Interviewer: This site on ureidoglycolate hydrolase from Alphaproteobacteria mixes aromatic rings and prolines with polar and charged side chains. A binder has to cover the oily parts without leaving the polar groups deprived of both water and partners.

The target sequence is: MSASNAIVAKPATPENFARYGKVYDLADDADRQVIWTKGDGWNDGFTRTPLIDGSGHLGITRGGAAPWFCTAMERHPQTEEALFCAAEPIILAVAPASDADAPQHDEIEAFVIAPGQAVVMHRNVWHDACRGLSRPAAYYWMAICGLGESPWVPVEGGPRRVEALEGQGA

The starting 70-residue minibinder is: SRTFEELVEIARKDIQYLMDRGSNGADIMEYALDFFGKNGFTSRERIFDAVLEIVKDAGNEEVYNQLLAL

In silico complex, binder last:
Amino acid sequence: MSASNAIVAKPATPENFARYGKVYDLADDADRQVIWTKGDGWNDGFTRTPLIDGSGHLGITRGGAAPWFCTAMERHPQTEEALFCAAEPIILAVAPASDADAPQHDEIEAFVIAPGQAVVMHRNVWHDACRGLSRPAAYYWMAICGLGESPWVPVEGGPRRVEALEGQGA
Amino acid sequence: SRTFEELVEIARKDIQYLMDRGSNGADIMEYALDFFGKNGFTSRERIFDAVLEIVKDAGNEEVYNQLLAL
Repeated sequence: MSASNAIVAKPATPENFARYGKVYDLADDADRQVIWTKGDGWNDGFTRTPLIDGSGHLGITRGGAAPWFCTAMERHPQTEEALFCAAEPIILAVAPASDADAPQHDEIEAFVIAPGQAVVMHRNVWHDACRGLSRPAAYYWMAICGLGESPWVPVEGGPRRVEALEGQGA
Repeated sequence: SRTFEELVEIARKDIQYLMDRGSNGADIMEYALDFFGKNGFTSRERIFDAVLEIVKDAGNEEVYNQLLAL
């Protein structure tokens, strides 16, 4: 029983994620940040502004499963990073960009990114590799690569336990 | 980049934190594999030996025995 140390991931929304970046919803045509067009037999949308502020590489990460300990985080001062599911929902743990040299235990938050959503982290937002809710999950990302090292920095105050949506930690 | 020995000293603090909050040997080994792996050290045997020494030095017989049972 270590519930007092754990955080439970919550669904990402444009409002609750705003201090870390943007959330786009491409699952339907309600998101005003997305320009929707259609033709005969198809319907597509694209983000109103470029996804990241540079010429990004497309990558994929195969992550493990929640729950897990967020032990260390990385950050990228020279690029934003977009993330979106390959197939299944993923959990992103983040901490605010700051002048501090390490992510802080008490500032870590976790968000569920559902299929159809795309998230774009601001430069310098601390983050961990994403995990699936109950089993390993893959996700795509877009960021500028080849800009030097982004070291993993231990969480100050100790590792933070991250759990999936409420009701999974029993 | 940090040496293995520098990482062990960080891990010592983290493992003490986890034990103080009731984490068991399996959870501690899960933590260690992730932490050392992120820092470029992927030998399970080497990591396990370091964790055993940390827990032994901390005097936590219960967690030490749990690790041996893995």

How do they meet?

Designer: Every structure and effect here comes from computational prediction, with nothing measured in a lab. The binder's first helix lies against the target's Asn5, His105 and Pro159. Its second covers the target's Phe69 and Thr71 and forms salt bridges with Asp128 and Arg131.

Interviewer: The first trial puts tyrosine in place of the binder's Ser23. Is predicted binding up, down or flat?

Designer: Up, by a lot. This loop serine only grazes the target's Phe69, whereas tyrosine rests against it, probably burying more nonpolar surface. This variant becomes the current lead.

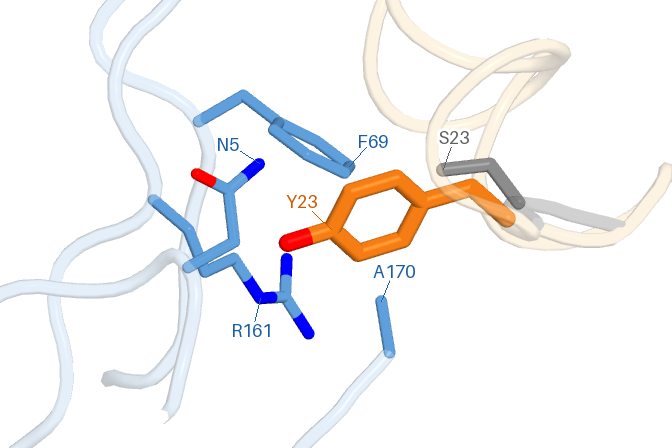
Tyrosine (orange) in place of Ser23 (gray), with target residues in blue, including Asn5, Phe69 and Arg161. Only one of the repeated predictions is pictured each time, with dashes for its possible hydrogen bonds; the text counts only contacts that most of the models share.

Interviewer: What is the predicted effect of methionine in place of the binder's Tyr31?

Designer: Negative. From the second helix, tyrosine spans the target's Phe69, Thr71 and Pro159. Methionine loses the proline, as does the binder's Leu18. A flexible chain seems a poor substitute for a broad ring here, so tyrosine stays.

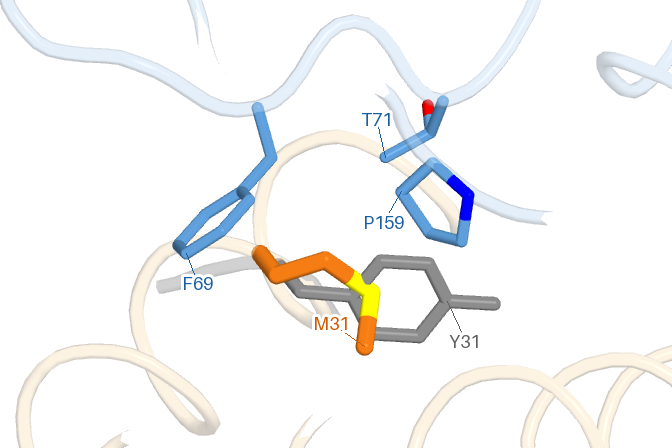
Methionine in place of Tyr31, with the target's Phe69, Thr71 and Pro159.

Interviewer: Would leucine in place of the binder's Asp34, together with glycine in place of Phe35, leave binding unaffected?

Designer: No, predicted binding drops sharply. These second-helix mutations remove a hydrogen bond to the target's Thr71, a salt bridge to its Arg131, and packing against its Thr71 and Pro154. The binder also shifts position. Glycine may loosen the helix too, but the blame cannot be divided, and neither mutation is kept.

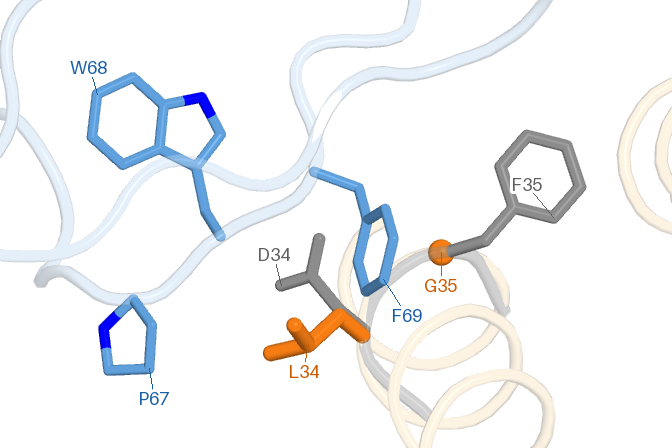
Leucine and glycine in place of Asp34 and Phe35, with the old binder laid onto the new pose beside the target's Pro67, Trp68 and Phe69.

Interviewer: Up, down or flat with glutamate in place of both Arg21 and Asp27 in the binder?

Designer: Up, in the prediction. Position 21, on the first helix, still touches the target's Asn5, and position 27, on the second, still touches its Phe69. The binder's Tyr23 gains a hydrogen bond to that asparagine, which may help, though neither mutation can be credited alone. Both join the current lead.

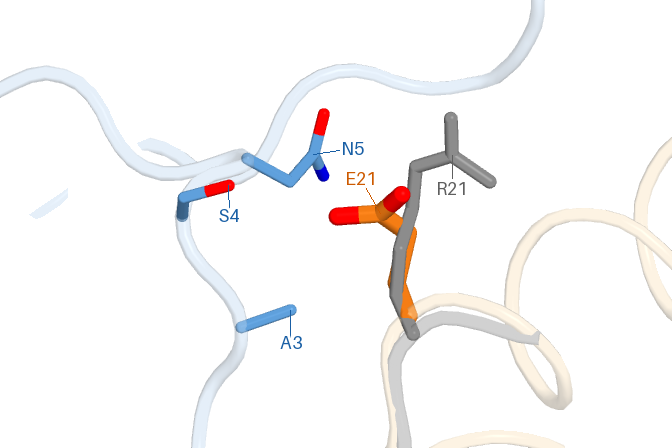
Glutamate in place of Arg21, with the target's Ala3, Ser4 and Asn5.

Interviewer: What is the effect of putting serine back in place of the binder's Tyr23?

Designer: Strongly negative for predicted binding. Tyrosine now lies against the target's Ala3, Asn5, Phe69 and Arg161, besides making that hydrogen bond. Serine only skims the phenylalanine and appears too short to fill the space. Tyrosine is retained.

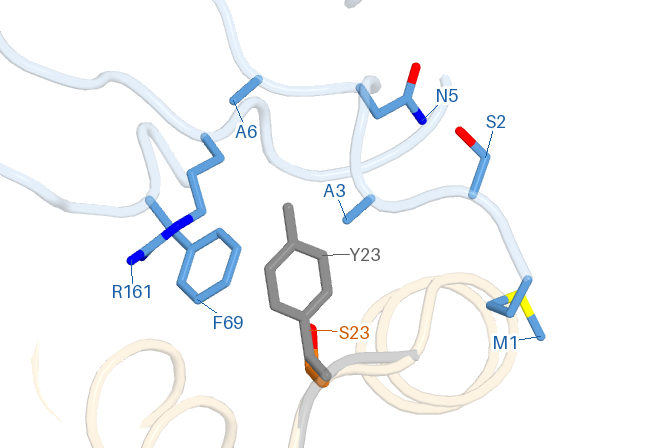
Serine in place of Tyr23, with target residues including Ala3, Asn5, Phe69 and Arg161.

Interviewer: Is it true that isoleucine in place of the binder's Tyr17 would leave binding unaffected?

Designer: Yes, essentially, as modelled. This first-helix tyrosine hydrogen-bonds to the target's Asn5 and His105 and touches its Gly158 and Pro159, while isoleucine merely brushes its Gly157 and Gly158. The contacts don't explain why that loss costs so little. The current lead keeps tyrosine.

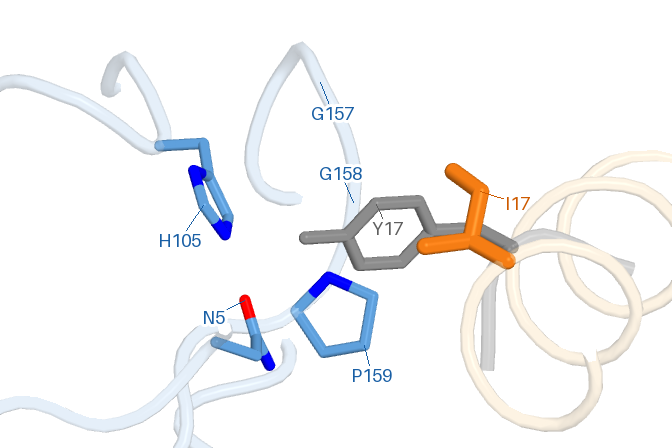
Isoleucine in place of Tyr17, with the target's Asn5, His105 and Gly157 through Pro159.

Interviewer: Which way does binding go with phenylalanine in place of the binder's Asp14?

Designer: Far down, by prediction. The aspartate sits on the first helix against the target's Pro159. A bulky ring may not fit there, but the variant cannot be placed reliably, so its contacts are unknown. Aspartate stays.

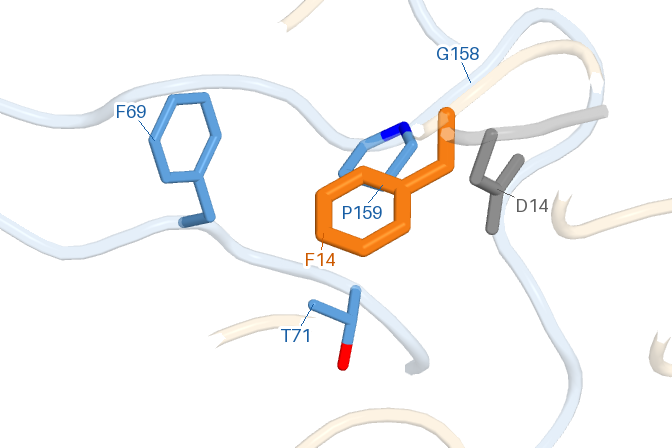
Phenylalanine in place of Asp14, with the target's Phe69, Thr71, Gly158 and Pro159.

Interviewer: What is the computed effect of leucine in place of the binder's Glu21?

Designer: Neutral. Either side chain leans on the target's Asn5, although with leucine the binder's Tyr17 loses its hydrogen bond to that residue. A negative charge seems unnecessary at position 21. The current lead is unchanged.

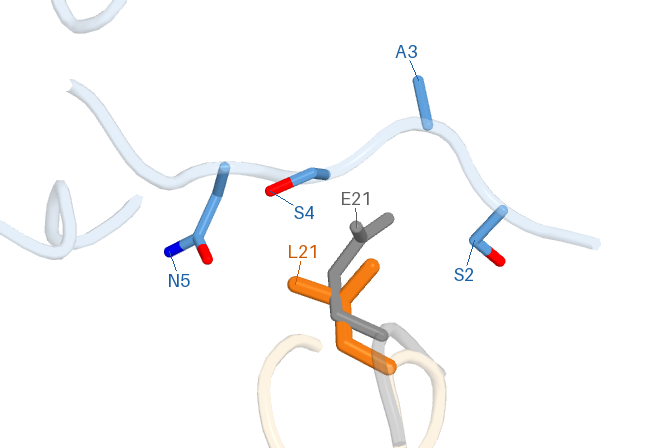
Leucine in place of Glu21, with the target's Ser2 through Asn5.

Interviewer: Would binding stay the same with glutamate in place of the binder's Leu18?

Designer: No, it is expected to fall steeply. Leucine reaches from the first helix to the target's Phe69 and Pro159. Glutamate loses the proline, and the binder's Tyr17 parts from the target's His105. Putting a charge on this oily patch probably costs more than is gained from a new salt bridge between the binder's Glu27 and the target's Arg161. Leucine remains.

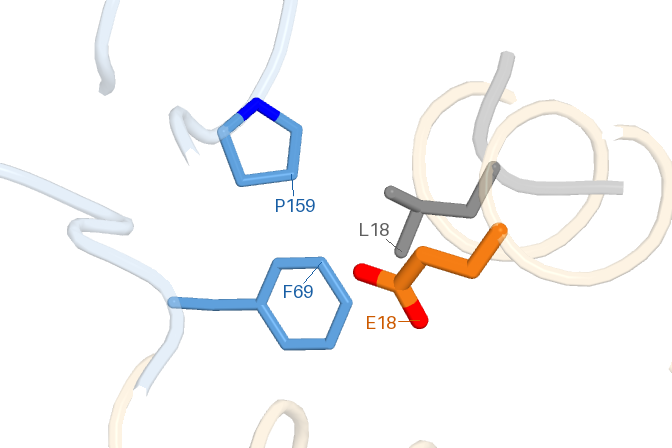
Glutamate in place of Leu18, with the target's Phe69 and Pro159.

Interviewer: Up, down or flat for serine in place of the binder's Gly22?

Designer: Flat, as predicted. Either loop residue hardly reaches the target's Met1, and the binder's Tyr17 loses touch with the target's Gly158 at no evident cost. The mutation is not carried forward.

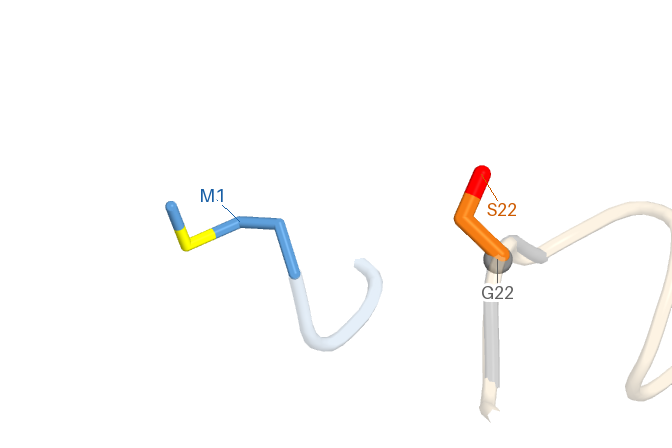
Serine in place of Gly22, with the target's Met1.

Interviewer: What is the predicted effect of leucine in place of the binder's Tyr17?

Designer: Neutral. Like isoleucine, leucine gives up the tyrosine's hydrogen bonds and just grazes the target's Gly157 and Gly158. The binder's Glu21 gains a hydrogen bond to the target's Ser4, while the binder's Lys38 loses one to the target's Thr71. Tyrosine stays, though its contacts look dispensable.

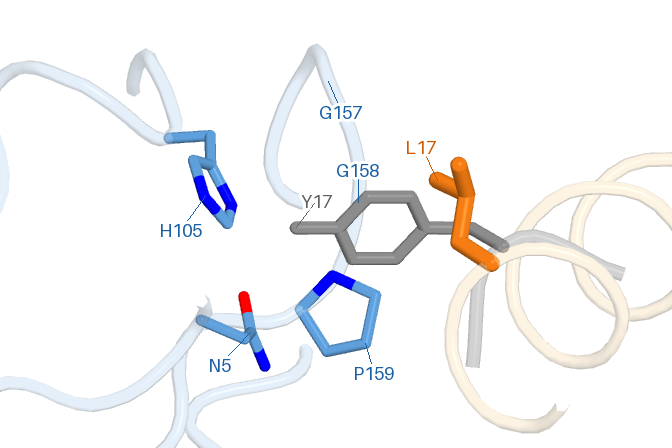
Leucine in place of Tyr17, with the target's Asn5, His105 and Gly157 through Pro159.

Interviewer: Is binding unaffected by arginine in place of the binder's Glu27?

Designer: Yes, the prediction is about the same. Both residues lie against the target's Phe69, although arginine brings a positive charge near its Arg161. Perhaps the carbon stretch of the side chain matters more than its tip. The current lead keeps glutamate.

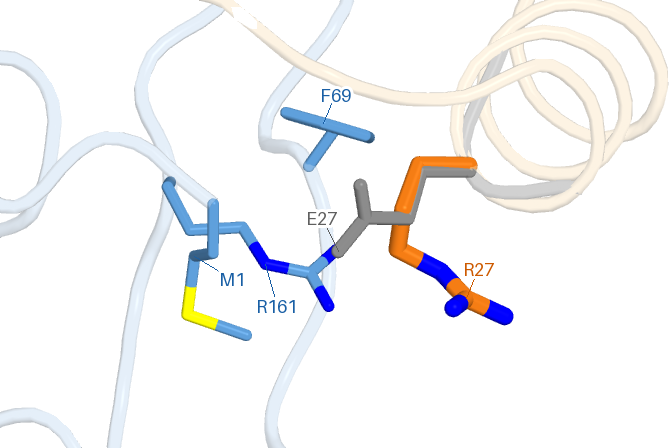
Arginine in place of Glu27, with the target's Met1, Phe69 and Arg161.

Interviewer: Does binding rise, fall or hold with leucine in place of the binder's Tyr23?

Designer: Predicted binding falls a long way. No dependable bound arrangement emerges to compare with tyrosine's hold on the target's Asn5, Phe69 and Arg161. Being hydrophobic is apparently not enough here, and leucine is set aside.

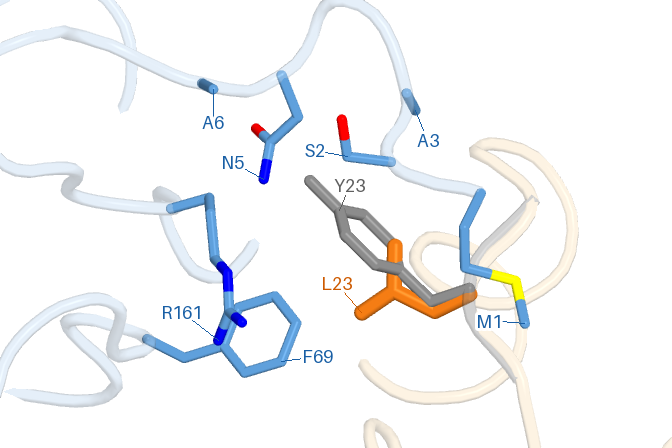
Leucine in place of Tyr23, laid onto the earlier design's pose, with target residues including Asn5, Phe69 and Arg161.

Interviewer: And the modelled effect of arginine in place of that same Tyr23?

Designer: Negative, though less so than serine or leucine. Arginine still reaches the target's Phe69 and Arg161, but loses its Ala3 and Asn5 and brings like charges together. Length may recover some of what the ring and hydroxyl provide. Tyrosine stays.

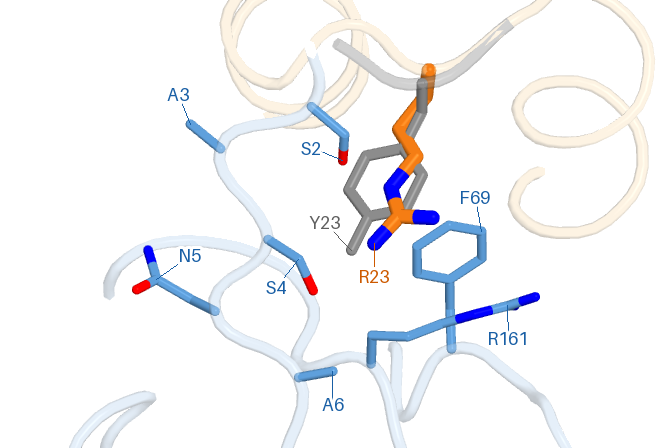
Arginine in place of Tyr23, with target residues including Ala3, Asn5, Phe69 and Arg161.

Interviewer: Would methionine in place of the binder's Asp14, plus aspartate in place of Tyr17, leave binding unaffected?

Designer: No, computed binding drops heavily. Both original residues touch the target's Pro159, but the variant's placement is too uncertain to say what replaces those contacts. This trial cannot separate the mutations, and both are left out.

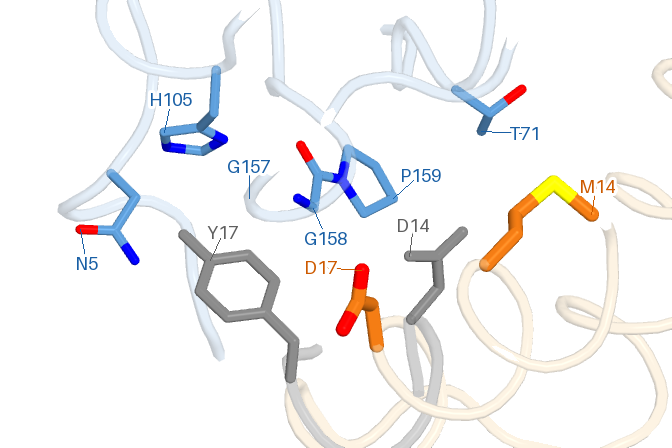
Methionine and aspartate in place of Asp14 and Tyr17, with target residues including Asn5, His105 and Pro159.

Interviewer: Up, down or flat with phenylalanine in place of the binder's Asn39?

Designer: Predicted binding goes up. The second-helix asparagine scarcely meets the target's Trp152, whereas phenylalanine settles against its Ala72, Trp152 and Pro154. The ring probably covers a nonpolar patch that was underused. It enters the current lead.

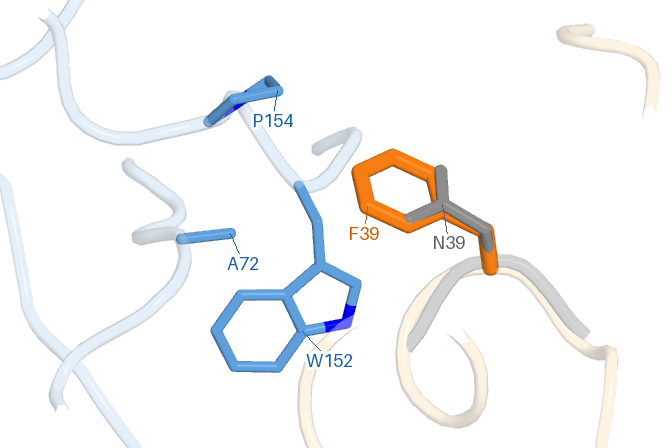
Phenylalanine in place of Asn39, with the target's Ala72, Trp152 and Pro154.

Interviewer: What is the expected effect of aspartate in place of the binder's Glu30?

Designer: Neutral. From the second helix, glutamate forms a salt bridge with the target's Arg161, while the shorter aspartate makes no lasting contact. Water may compensate for the lost pairing. Glutamate is retained.

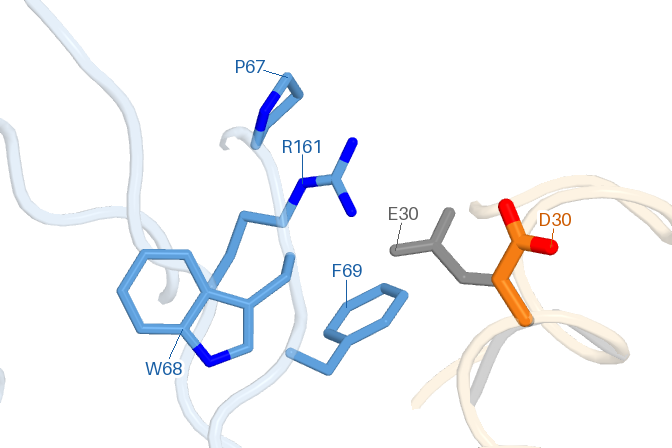
Aspartate in place of Glu30, with the target's Pro67, Trp68, Phe69 and Arg161.

Interviewer: Is it true that methionine in place of the binder's Asp14, on its own, would leave binding unaffected?

Designer: No, a large drop is predicted. Methionine keeps contact with the target's Pro159 and adds its Gly158, so the contacts don't explain the loss. Taken with phenylalanine, it suggests that this position needs aspartate's small size, its charge or both. Aspartate stays.

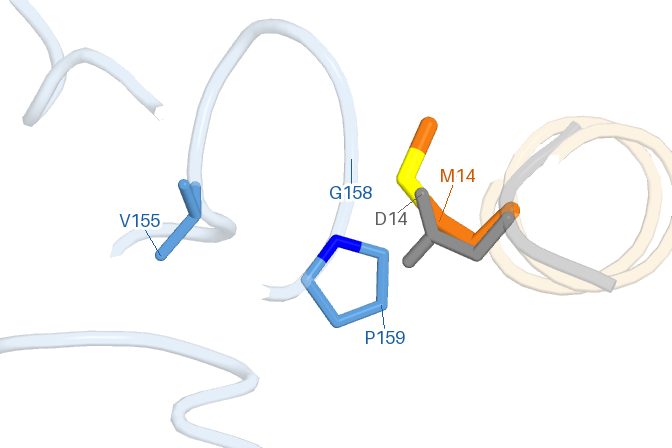
Methionine in place of Asp14, with the target's Val155, Gly158 and Pro159.

Interviewer: Which design ranks best overall?

Designer: The one with glutamate in place of Arg21 and Asp27, tyrosine in place of Ser23 and phenylalanine in place of Asn39. Its predicted binding is far better than that of the starting design, and its interface is modelled with confidence.

Its sequence is: SRTFEELVEIARKDIQYLMDEGYNGAEIMEYALDFFGKFGFTSRERIFDAVLEIVKDAGNEEVYNQLLAL

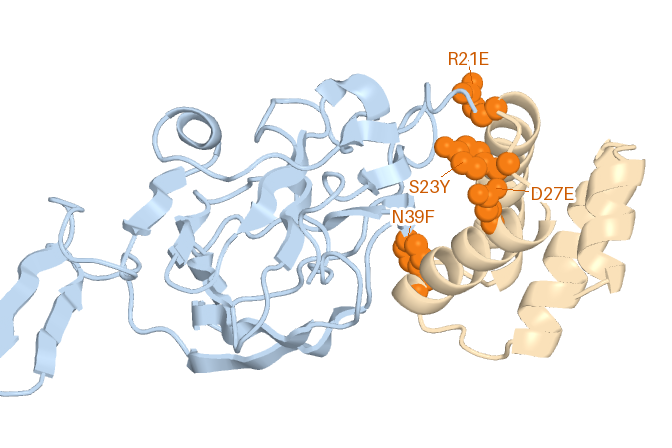
The whole final complex, with the target pale blue, the binder pale orange and side chains that differ from the start as orange spheres.

Interviewer: So what does this target want from a binder?

Designer: The predictions favor covering its nonpolar patches with side chains of the appropriate shape. Around the target's Phe69 and Pro159, that means leucine at binder position 18, a tyrosine ring at 31, and tyrosine at 23, which also hydrogen-bonds to the target's Asn5. Over the target's Trp152 and Pro154, they favor phenylalanine at binder position 39. They also favor keeping the binder's Asp14, along with Asp34 and Phe35, though the evidence for those last two covers only the pair.

Binder positions 17, 21, 22, 27 and 30 tolerate the single mutations tried, even when a hydrogen bond or salt bridge disappears. The predictions argue against large hydrophobic residues at 14, a negative charge at 18, methionine at 31, and serine, leucine or arginine at 23.